Researcher: What are we starting from?

The target, a bacterial anaerobic ribonucleoside-triphosphate reductase-activating protein: MELRIAGIISESVVDGPGYRFVVFAQGCRHACPGCHNPHTWDPAGGTAVRAEELLEQIKAARMLKGITITGGEPFLQPAPLAWLAREVKKLGLDVVTYSGYTWEDLLAMSQKKKDVKELLLGSDYLVDGPFILAEKDLELAFRGSSNQRILDVPQSLQTGRPVKAYFS

The starting 75-residue minibinder: NQIEEQLATMPSDEERLRYLRLALRQTSERARAWEEALRTGRYPAGYAEYEIERARYLYRAAREAYERVRRRMGQ

Modeller: All structures and binding effects here are predicted, not measured. Three binder helices lie across a site made mostly of loops. In helix 1, Q2 and Q6 hydrogen-bond to target backbone. Helix 2 runs along target E11 to D15, and helix 3 covers target F131 and the loop from K136 to G144.

Researcher: Round 1 is R54K. In helix 3, R54 hydrogen-bonds to the backbone of target L138, L140 and R143. Does the edit sacrifice predicted binding strength?

Modeller: No, predicted strength is preserved. Lysine makes the same bonds, so either cation seems to suit this backbone. The starting design remains the incumbent.

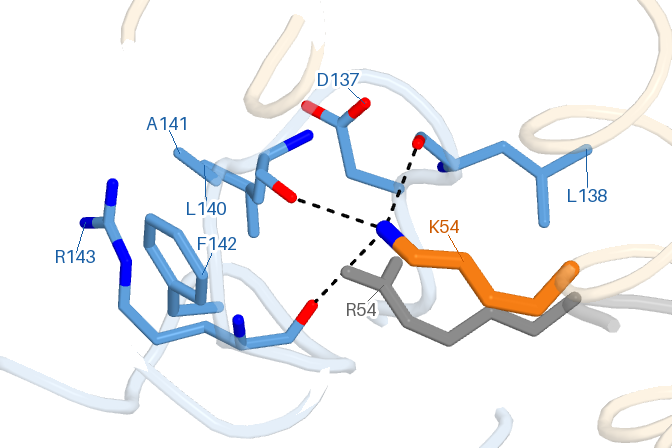
R54K beside target L138, L140 and R143, with the old side chain gray, the new one orange and target residues blue. The close-ups each come from a single predicted structure, whose polar contacts are dashed; the text goes by what most predictions agree on, which may be fewer bonds.

Researcher: Next is Q2R+R54I. Besides R54, this replaces Q2, which bonds to the backbone of target V14 and F142. Is it predicted to bind more strongly or more weakly than the incumbent?

Modeller: Far more weakly, with no reliable pose to inspect. Isoleucine's side chain cannot hydrogen-bond, and arginine may be too long, but their effects can't be separated.

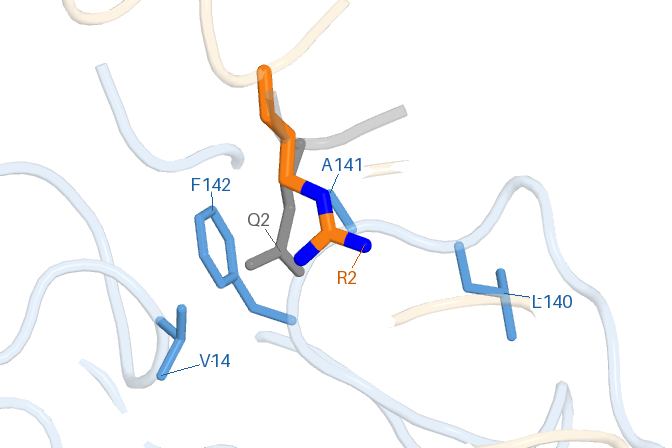
Q2R with target V14, A141 and F142.

Researcher: Q2E+Y57E also changes Y57, which rests on target L138. Would you keep it or drop it?

Modeller: Drop it; predicted binding suffers badly. E2 retains the bond to target F142 but not V14, and E57 has no lasting contact. Losing an amide donor and an aromatic contact could both matter.

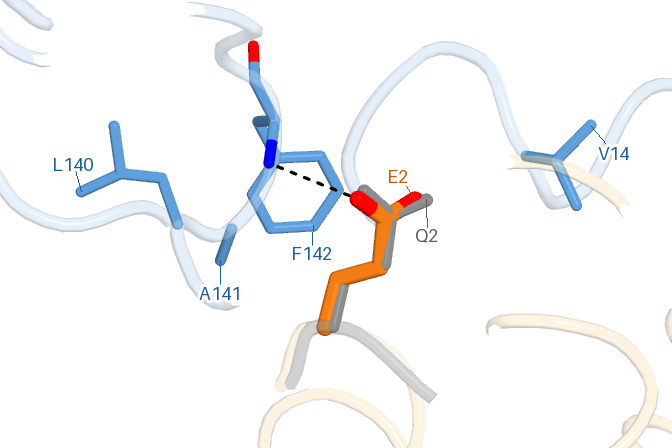
Q2E with target V14, A141 and F142.

Researcher: In helix 2, L22 lies against target V13 and Y19. Does L22F cost binding strength?

Modeller: No, modelled strength holds. Phenylalanine covers the same pair, so this greasy patch apparently accepts a ring without rewarding it. L22 stays.

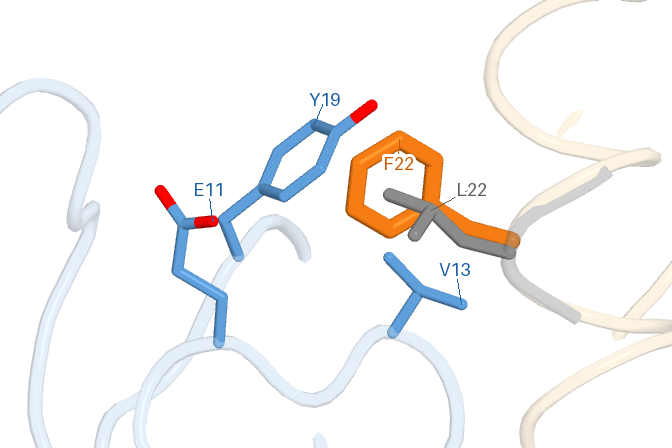
L22F with target E11, V13 and Y19.

Researcher: Y50, in helix 3, touches target F131, K136 and G144. Is Y50W stronger or weaker?

Modeller: Neither, it is predicted about on par. The larger ring also reaches target L138, but the incumbent stands.

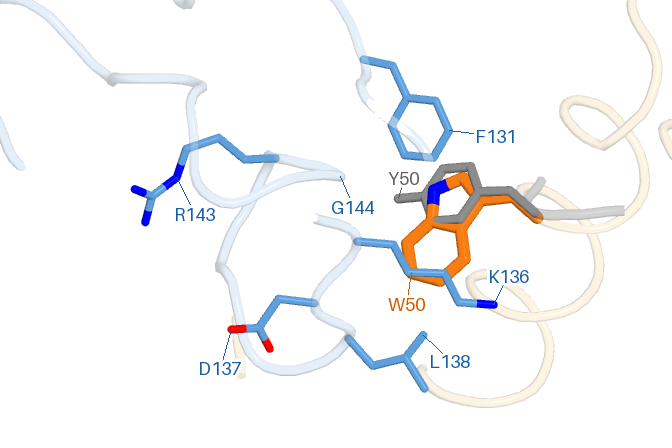
Y50W with target F131, K136, L138 and G144.

Researcher: Y19F+Y50F+E51Q revisits that position. Binder Y19 touches target V13, while E51 has no consistent partner. Keep or drop?

Modeller: Keep it; predicted binding improves, making this the incumbent. F19 still meets target V13, F50 adds target L138, and Q51 remains unengaged. Shedding two hydroxyls and a charge may make burial easier, though no single edit can be credited.

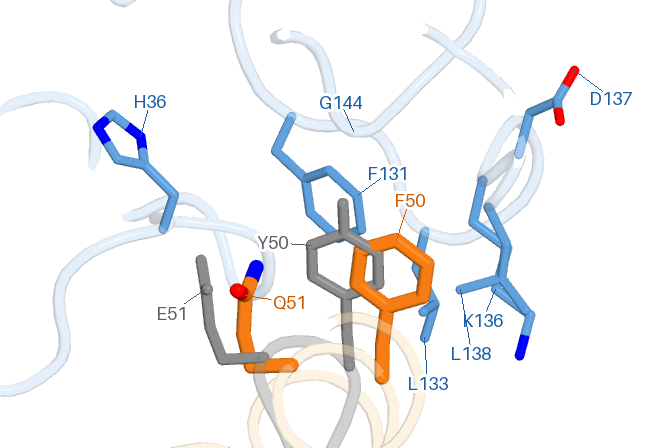
Y50F and E51Q with target H36, F131, K136, L138 and G144.

Researcher: Does F19L, replacing that ring against target V13, sacrifice strength?

Modeller: No, predicted strength improves, and the edit carries forward. Leucine keeps the contact, while binder Q6 gains a bond to the V13 backbone. A smaller side chain may let the helices settle more comfortably.

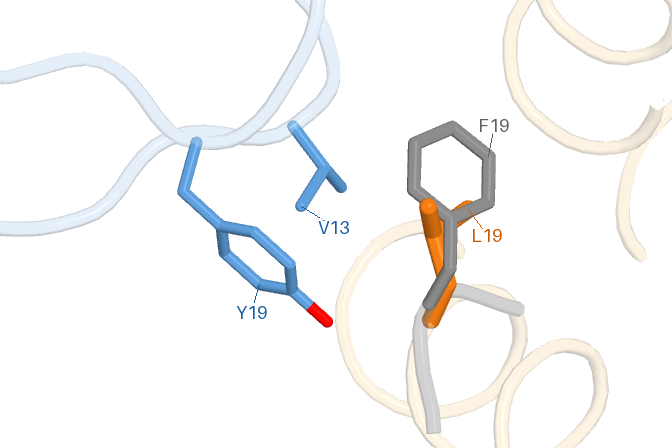
F19L with target V13 and Y19.

Researcher: Round 8 is Q26N+R54K. Q26, in helix 2, bonds to the backbone of target E11 and V13 and touches S12. In this incumbent, R54 only leans on target L138. Stronger or weaker?

Modeller: Stronger in the predictions, so both edits join the incumbent. N26 keeps both bonds and adds contact with target V14, perhaps because a shorter amide fits more snugly. K54 bonds to the backbone of target L138, L140 and R143. R54K was neutral earlier, but in a different background, so either edit could be responsible.

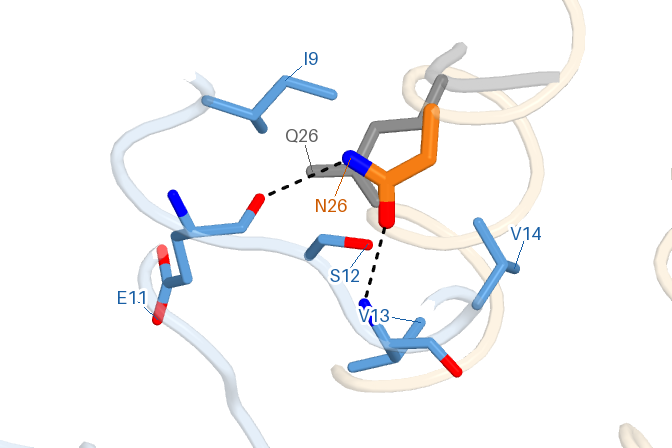
Q26N with target E11, S12, V13 and V14.

Researcher: What about L22K+L58Y? L22 now contacts target E11, V13 and Y19, and L58 grazes target V14. Keep or drop?

Modeller: Drop it; computed binding falls sharply. K22 forms a salt bridge with target E11 but leaves V13 and Y19, while Y58 presses on V14. The pose moves and binder Q2 loses its backbone bonds. The new charge pair probably cannot repay the lost hydrophobic cover, though Y58's bulk may also interfere.

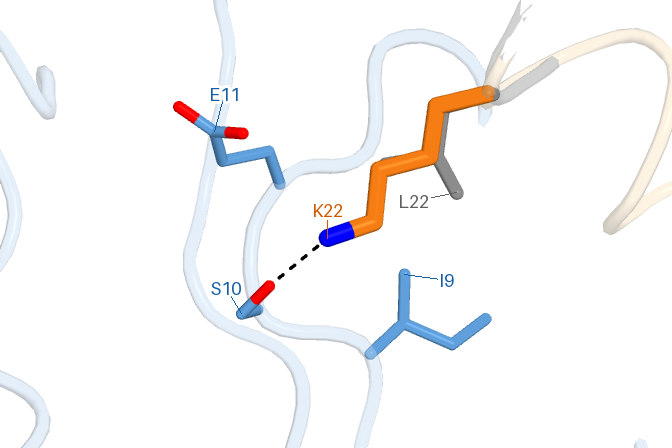
L22K with target I9, S10 and E11, the old binder overlaid on the new pose.

Researcher: Q2L+I3F+R30Q replaces Q2's backbone-bonding amide, I3, which brushes target V14, and R30, which forms a salt bridge with target D15. Is strength sacrificed?

Modeller: Yes, heavily, in the model. L2 makes only glancing contacts, F3 rests on target V14, and Q30 offers D15 a neutral hydrogen bond. Binder Q6 loses backbone bonds too. Added packing seems a poor trade for these polar links, and the incumbent stays.

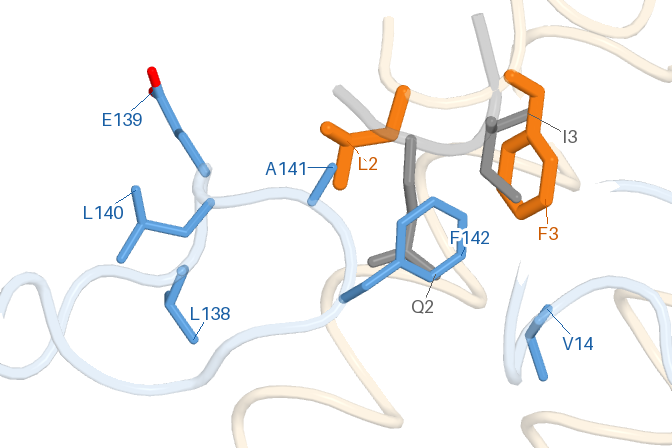
Q2L and I3F with target V14, L138, E139 and F142.

Researcher: Y43 sits in a binder loop against target W41. Is Y43K stronger or weaker?

Modeller: Neither, it is predicted roughly level, so Y43 stays. Lysine also lies on W41, suggesting that its long chain can stand in for a ring.

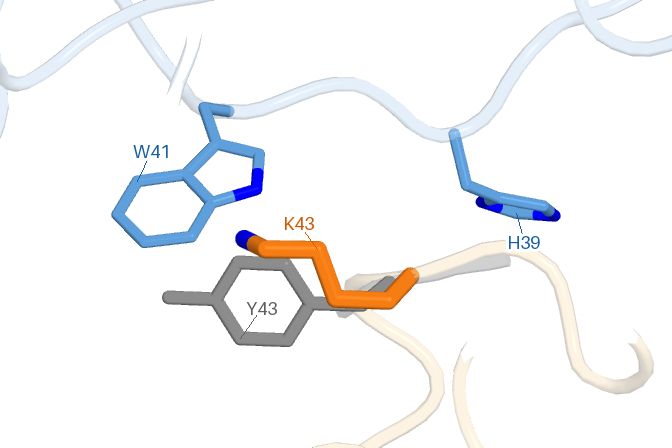
Y43K with target H39 and W41.

Researcher: Q2I+E53Y changes Q2 again, along with E53, which forms a salt bridge with target K136. Keep or drop?

Modeller: Drop it; expected binding is much weaker. I2 touches target V14 and F142 without hydrogen bonds, and Y53 lies on target L138 instead. Both exchange a polar link for packing, so either could be costly.

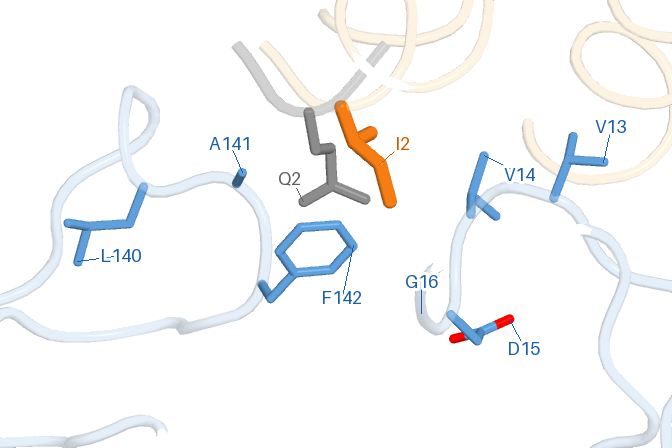
Q2I with target V13, V14, A141 and F142.

Researcher: Q6 bonds to the backbone of target V13, G16 and G18, and contacts P17 and F142. Does Q6A sacrifice strength?

Modeller: Yes, predicted strength drops, so Q6 stays. Alanine merely touches target V13 and G18, and binder Q2 loses its backbone bonds as well. The two glutamines may position helix 1 together.

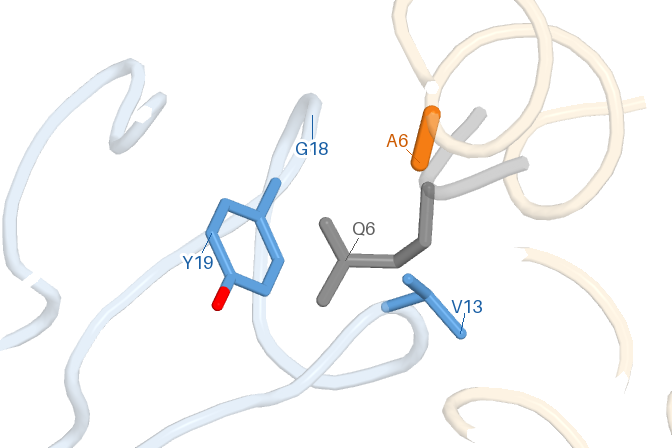
Q6A with target V13, G18 and Y19, the old binder overlaid on the new pose.

Researcher: R18, in helix 2, rests on target M63. Is R18Y stronger or weaker?

Modeller: Far weaker, as modelled, so R18 stays. Tyrosine hydrogen-bonds to target E11, but the M63 contact goes, as do binder Q2's backbone bonds. The local contacts don't explain so large a loss.

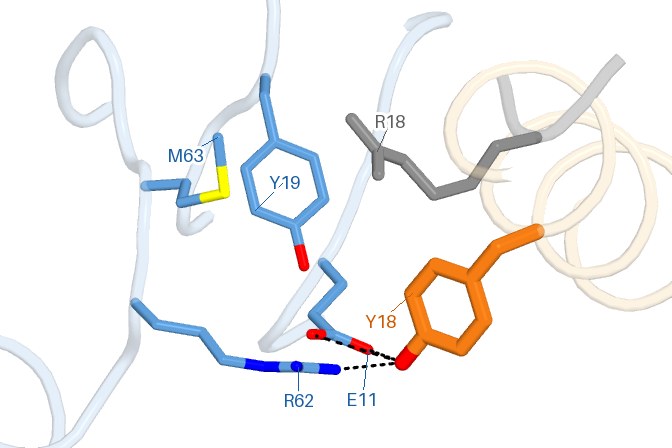
R18Y with target E11, Y19, R62 and M63.

Researcher: Q2W+Y47L alters Q2 and also Y47, which touches target F131 from helix 3. Keep or drop?

Modeller: Drop it; predicted binding suffers. W2 spreads over target V13, V14, A141 and F142 without the backbone bonds, while L47 still meets target F131. The missing bonds are a plausible cause, but Y47L isn't isolated.

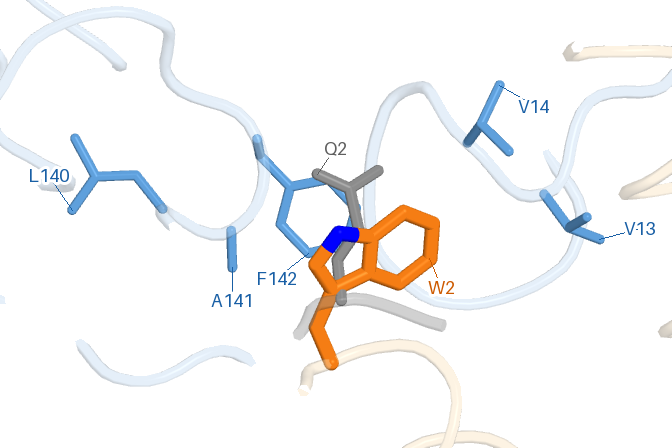
Q2W with target V13, V14, A141 and F142.

Researcher: Which design is best overall?

Modeller: The round 8 incumbent, Y19L+Q26N+Y50F+E51Q+R54K relative to the start. It is predicted to bind far better than the starting design, with a confidently modelled interface.

Its sequence: NQIEEQLATMPSDEERLRLLRLALRNTSERARAWEEALRTGRYPAGYAEFQIEKARYLYRAAREAYERVRRRMGQ

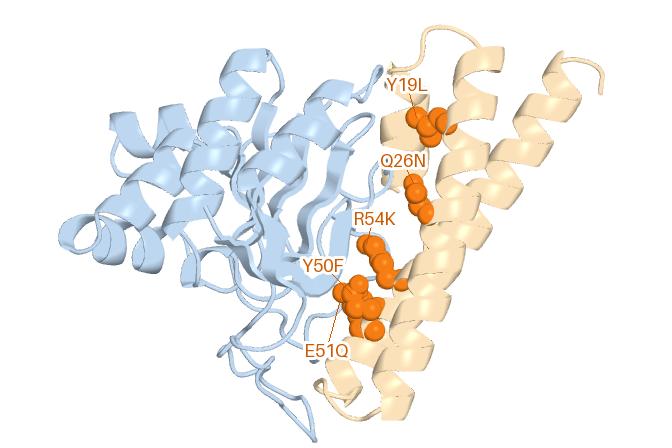
The final complex, with the target pale blue, the binder pale orange and side chains that differ from the start as orange spheres.

Researcher: So what does this target want from a binder?

Modeller: The predictions favor side chains that hydrogen-bond to its loop backbone: glutamines at binder positions 2 and 6, an amide at 26 (asparagine in the best design), and lysine or arginine at 54. Every variant replacing Q2 fared worse, although each carried other edits.

Around those bonds, they favor leucine at 19 and leucine or phenylalanine at 22 over target V13, and an aromatic at 50 against target F131. Position 43 is more forgiving. The best design also retains R18 and the salt bridges from R30 to target D15 and E53 to target K136, though neither bridge was changed alone. Avoid trading backbone bonds for hydrophobic bulk, and be wary of charge at 22 or edits elsewhere that unseat helix 1.